Client: The target is an Imm33-like domain-containing protein from bacteria.

Target sequence: MKIRSNQTVCEWVGVVPSEPESGTKLGIALETLGKSPINGLRHKEENGTNGWYIWCGEEMSDESDFFAPLHIGHISEYLPEVKEYLSLPPGYRFLIDGKDYEDVWYDEELLNT

Starting minibinder: QKKPKTLAEYLALMRQYFLQQAQTAATEEEEKEFAEVYKEYGPEEFKAMWRRYRRRRRRKKAQ

Consultant: All structures and binding effects here are computed rather than measured, and may be mistaken.

Client: What does R15K/E31P do to the binder?

Consultant: Predicted binding is greatly reduced. In helix 1, K15 keeps the salt bridge to target E46 but loses the hydrogen bond to H43. In helix 2, proline gives up the glutamate's hydrogen bonds to target H71 and may distort the helix.

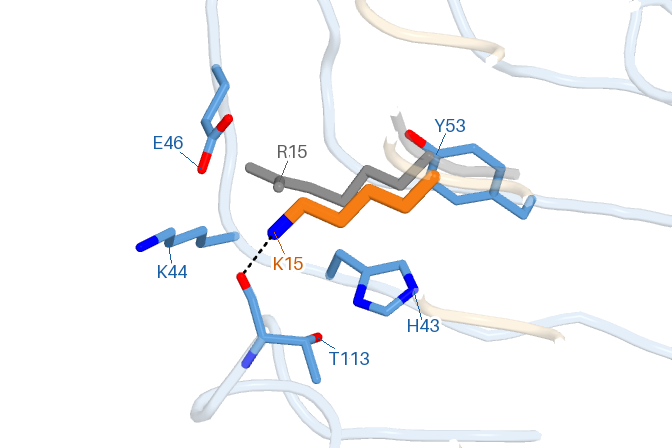
R15K beside target H43, E46 and Y53, with the old side chain gray, the new one orange and target residues blue. Only one of the repeated predictions is pictured each time, with dashes for its possible hydrogen bonds; the text goes by what most predictions agree on, which may be fewer bonds.

Client: And L11V/R58H?

Consultant: Predicted binding is essentially unchanged. V11 in helix 1 keeps target L41 and adds H43 and L110. H58 in helix 3 trades salt bridges to target E63 and D65 for a hydrogen bond to D65. Neither mutation is kept.

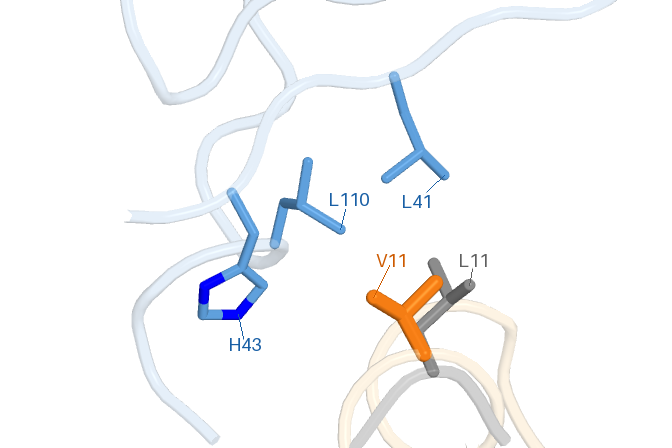
L11V with target L41, H43 and L110.

Client: What about Q21R/R58F?

Consultant: It ranks worse. R21 in helix 1 loses glutamine's hydrogen bond to the backbone of target S64, while F58 cannot form the arginine's salt bridges. Either could contribute.

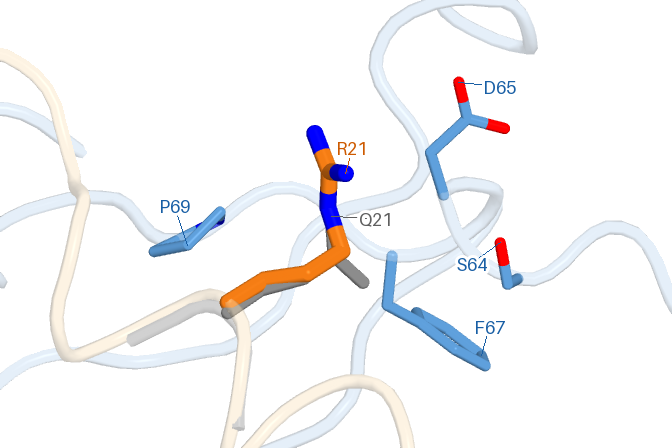
Q21R with target S64 and D65.

Client: How does P43V/F46R in helix 3 fare?

Consultant: Predicted affinity decreases. Binder position 43 only grazes the target either way, but F46 rests against target L30, L33 and Y78. Arginine largely leaves that hydrophobic patch, which probably suits a charge poorly.

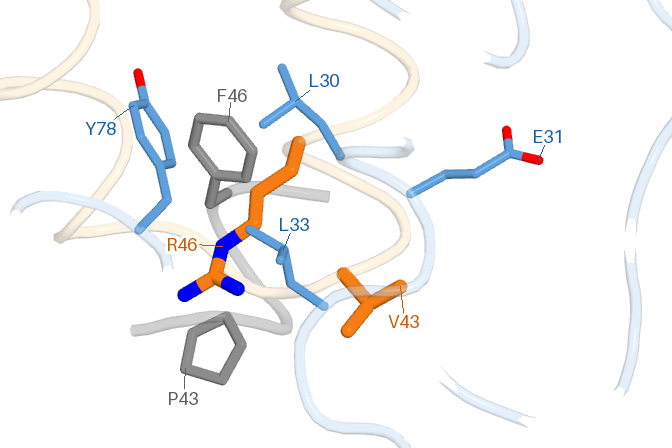
F46R and P43V with target L30, L33 and Y78.

Client: What happens with R15I/R58K?

Consultant: Predicted binding holds about level, and the starting design stays. I15 still lies against target H43 and Y53, and K58 pairs with D65. Arginine's polar bonds at binder position 15 therefore look dispensable.

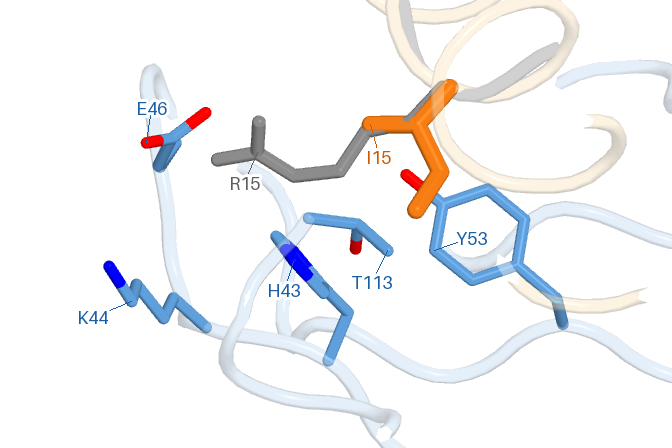
R15I with target H43, E46 and Y53.

Client: And F18L/R58E?

Consultant: It ranks about the same and is not adopted. L18 in helix 1 keeps target G27, Y53 and P69, exchanging L26 and T49 for F67 and A68. E58 has no lasting contact, suggesting that the salt bridges there matter little.

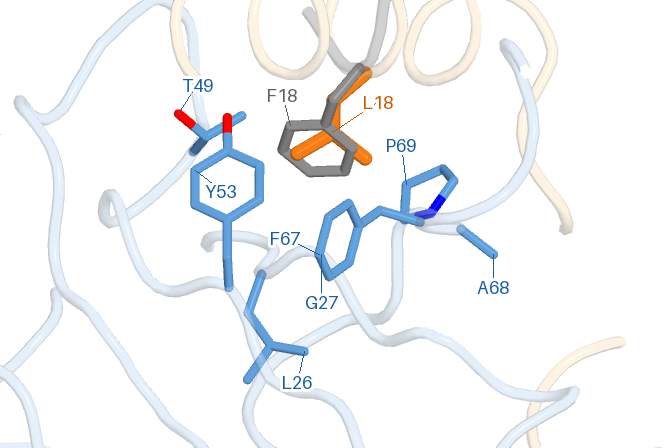
F18L with target G27, Y53 and P69.

Client: What about F34S/Y38N in helix 2?

Consultant: Predicted binding is far weaker, with no reliable placement on the target. Originally Y38 covers target L33 and Y78, while F34 just brushes Y78. Small polar replacements may undermine both that patch and the binder's own core.

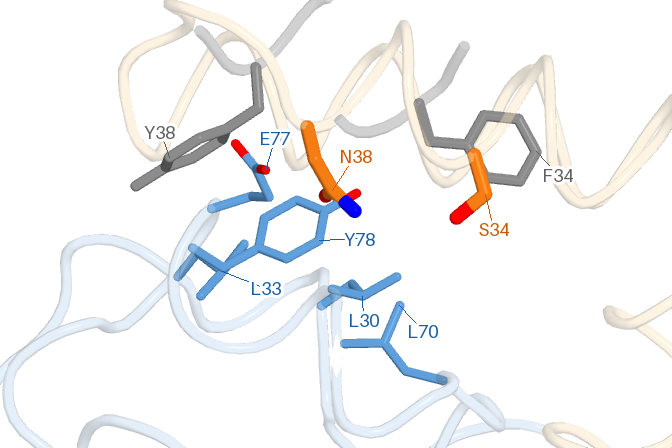
Y38N and F34S, overlaid on the earlier pose, with target L33 and Y78.

Client: How about E31A/K32R?

Consultant: Predicted affinity drops sharply. Binder position 32 hardly reaches target H74 with either side chain. A31 makes a backbone hydrogen bond to target Y78 but loses the glutamate's hold on L70, H71 and H74, the likelier cause.

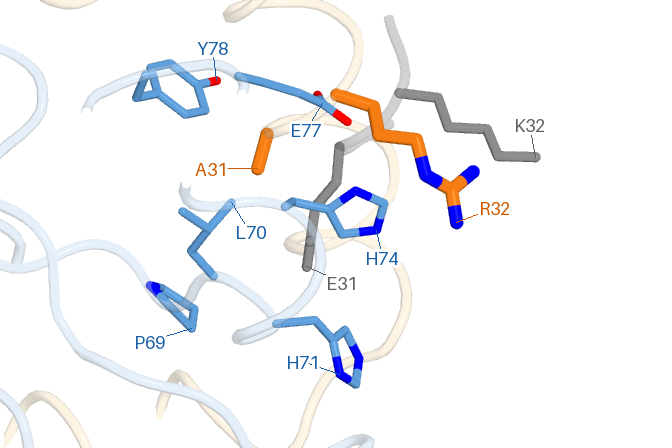
E31A and K32R with target L70, H71 and H74.

Client: And Q21E/Y38L?

Consultant: Predicted binding is greatly improved, making this the best design so far. E21 loses its hydrogen bond but lies against target S64, D65 and P69, and L38 keeps L33 and Y78. Binder E31 also gains a hydrogen bond to target H74. These shifts don't clearly explain so large a gain, or which mutation supplies it.

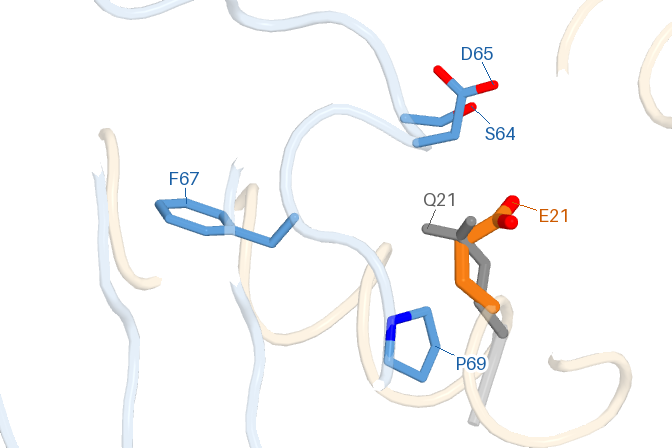
Q21E with target S64, D65 and P69.

Client: Building on that, what does A25M/E31R do?

Consultant: It ranks far worse. M25, in the loop after helix 1, touches target P69 just as alanine does. R31 loses the hydrogen bonds to target H71 and H74, which appear to favor a short acidic partner.

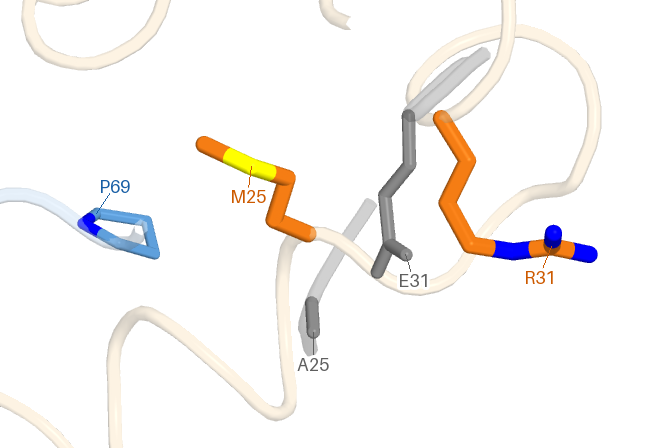
E31R and A25M with target P69, the old binder overlaid on the new pose.

Client: What about Y10V/F18W in helix 1?

Consultant: Predicted binding is much weaker. V10 gives up tyrosine's contacts with target S61 and D62 and scarcely reaches M60. W18 adds target K25 and A68, but its bulk may displace binder E21, which leaves target S64 and D65.

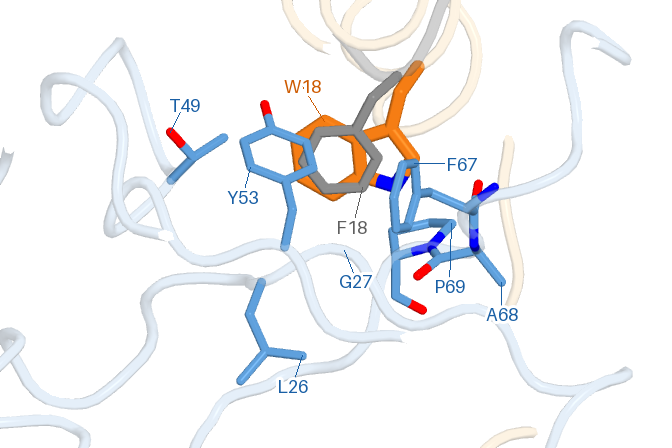
F18W with target L26, Y53 and A68.

Client: And L7F/A22L, also in helix 1?

Consultant: Predicted affinity increases, and this becomes the best design so far. Where L7 only skims target M60 and R93, F7 settles against both, plus L41 and W55. L22 trades a backbone hydrogen bond to target K25 for packing against K25 and T49, keeping P69. Both plausibly bury more nonpolar surface.

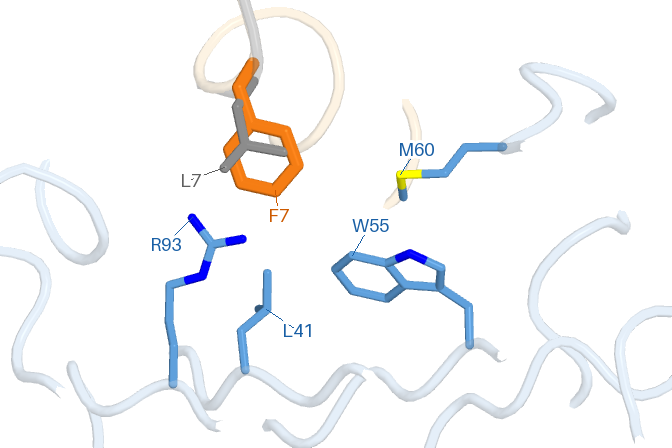
L7F with target L41, W55, M60 and R93.

Client: How does L11I/E21M compare with that design?

Consultant: It is inferior by the score. I11 retains target L41 and L110, while M21 loses S64 and binder L22 slips off target K25. Methionine may fit this polar loop less well, though the mutations are not separated.

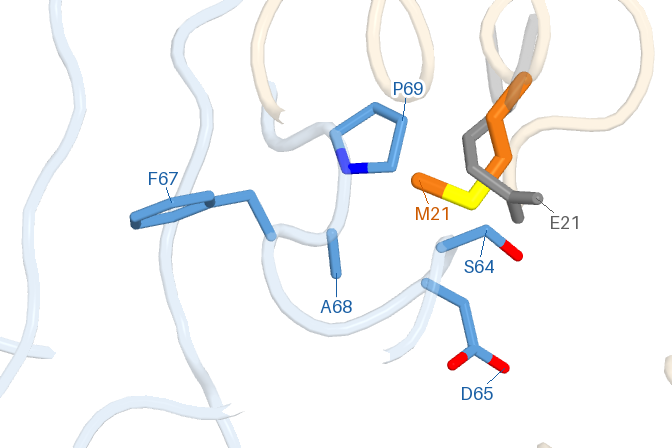
E21M with target S64, D65 and P69.

Client: What about Y10L/A35L?

Consultant: Predicted binding is reduced. L10 keeps target M60 and D62 but loses the hydrogen bond to S61. In helix 2, L35 still meets target E77 and Y78, but the backbone hydrogen bonds from binder positions 31 and 35 to Y78 disappear.

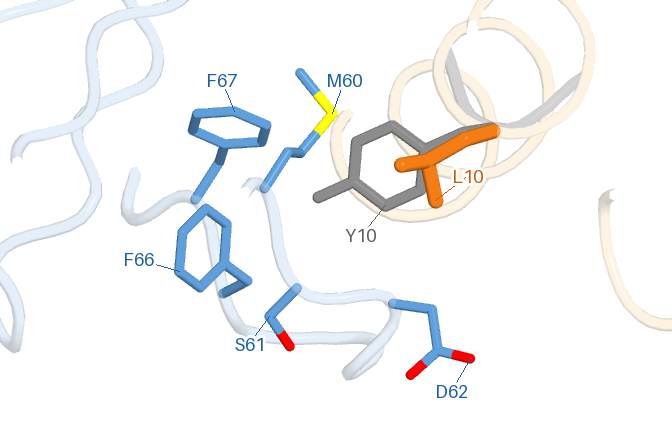
Y10L with target M60, S61 and D62.

Client: And A8K/A35L?

Consultant: This also ranks worse. K8 in helix 1 gains a salt bridge to target E109, yet L35 again lacks alanine's backbone bond to Y78. The larger side chain may keep helix 2 from sitting close.

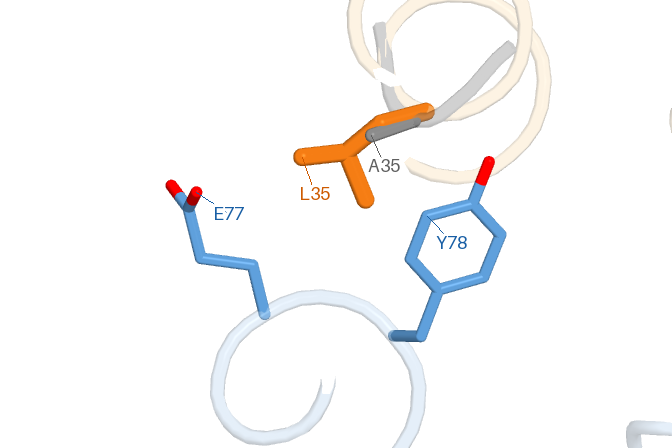
A35L with target E77 and Y78.

Client: What does F7K/F46A do?

Consultant: Predicted affinity falls steeply. K7 abandons the target pocket around L41 and W55, and A46 no longer reaches L30, L33 or Y78. Binder F34 moves onto that second patch, apparently without making up for the lost rings.

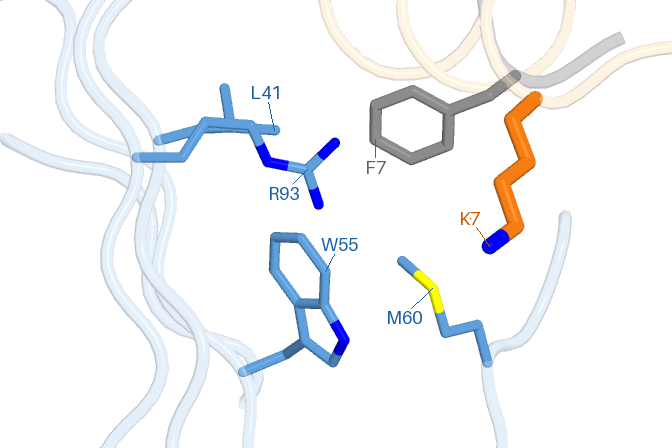
F7K with target L41, W55, M60 and R93.

Client: How about K3S/Y10L?

Consultant: Predicted binding is about unchanged, so neither is kept. K3, in the opening loop, has only a glancing contact with target D62 to lose. L10 again drops target S61, which binder M14 picks up. This points to A35L as the liability in Y10L/A35L.

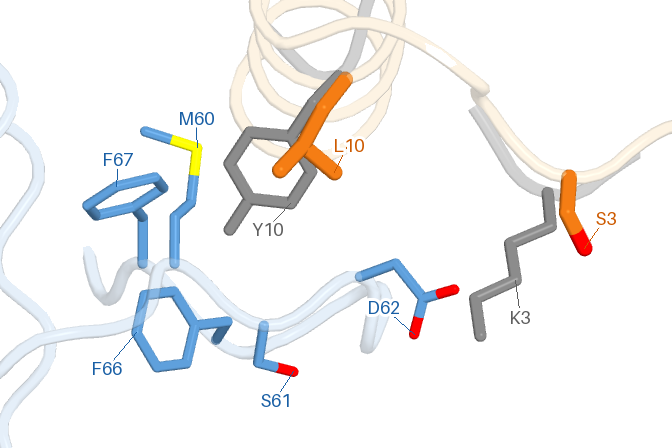
Y10L and K3S with target M60, S61 and D62.

Client: And F18Y/F34E?

Consultant: It ranks far worse, and no dependable pose emerges. Tyrosine adds a hydroxyl where F18 nestles among target L26, Y53 and F67. F34 has little target contact, so a charge there may instead disturb the binder's fold. The causes cannot be separated.

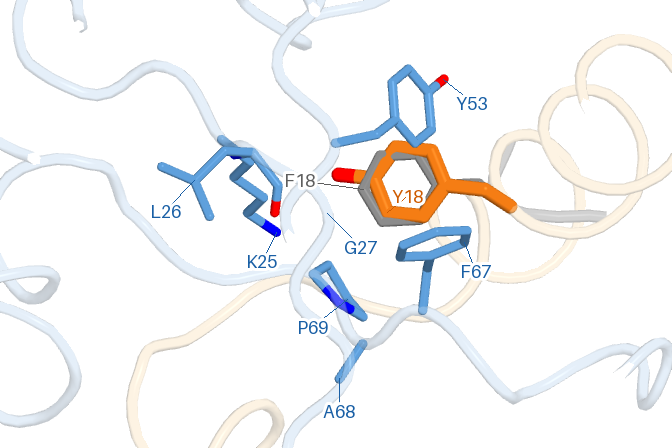
F18Y with target L26, Y53 and F67.

Client: What about E28D/E31W in helix 2?

Consultant: Predicted binding is greatly reduced. The shorter D28 loses target H71 and H74. W31 lies against target K25, P69, L70 and H71, but makes none of the glutamate's hydrogen bonds, so packing alone seems insufficient.

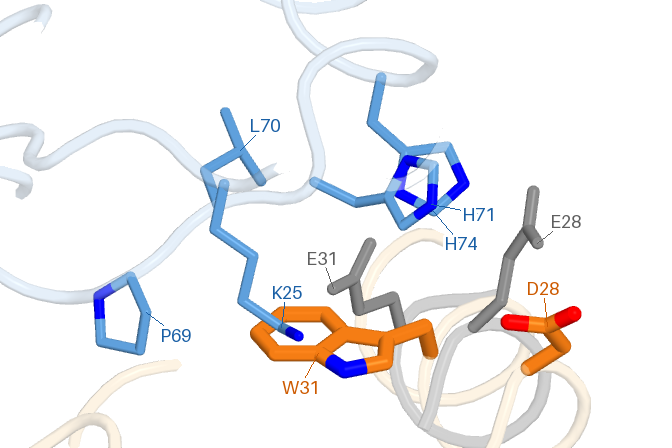
E31W and E28D with target H71 and H74, the old binder overlaid on the new pose.

Client: Which design is best overall?

Consultant: The one carrying L7F/Q21E/A22L/Y38L. It ranks far better than the start, with a confidently predicted interface.

Final sequence: QKKPKTFAEYLALMRQYFLQELQTAATEEEEKEFAEVLKEYGPEEFKAMWRRYRRRRRRKKAQ

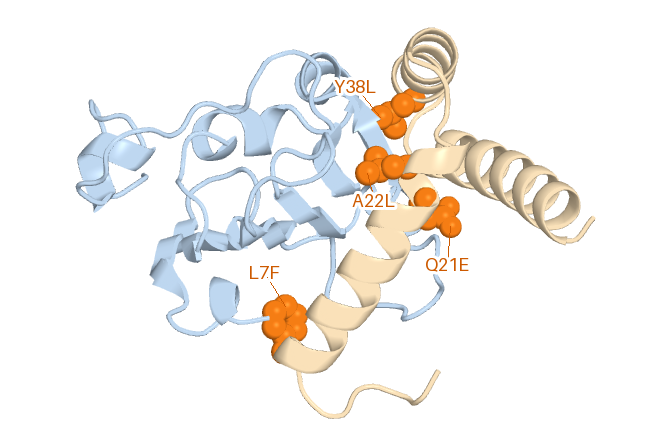
The final complex, with the target pale blue, the binder pale orange and the changed side chains as orange spheres.

Client: What does this target want from a binder?

Consultant: The predictions favor hydrophobic side chains on several patches. Binder F7 fills the site around target L41, W55 and M60. F18 and L22 flank target P69, with leucine apparently tolerated at 18. L38 and F46 cover target L33 and Y78, with binder W50 nearby on target L30.

On the polar side, they favor binder E31 against target H71 and H74, since every variant replacing it ranks far worse. They also favor E21 beside target S64 and a small alanine at 35. Binder positions 15 and 58 look permissive, and leucine can serve at 10.

They disfavor charge at binder positions 7 and 46, polar replacements for F34, larger rings at 18 and bulk at 35. Because the mutations come in pairs, each of these preferences remains an inference.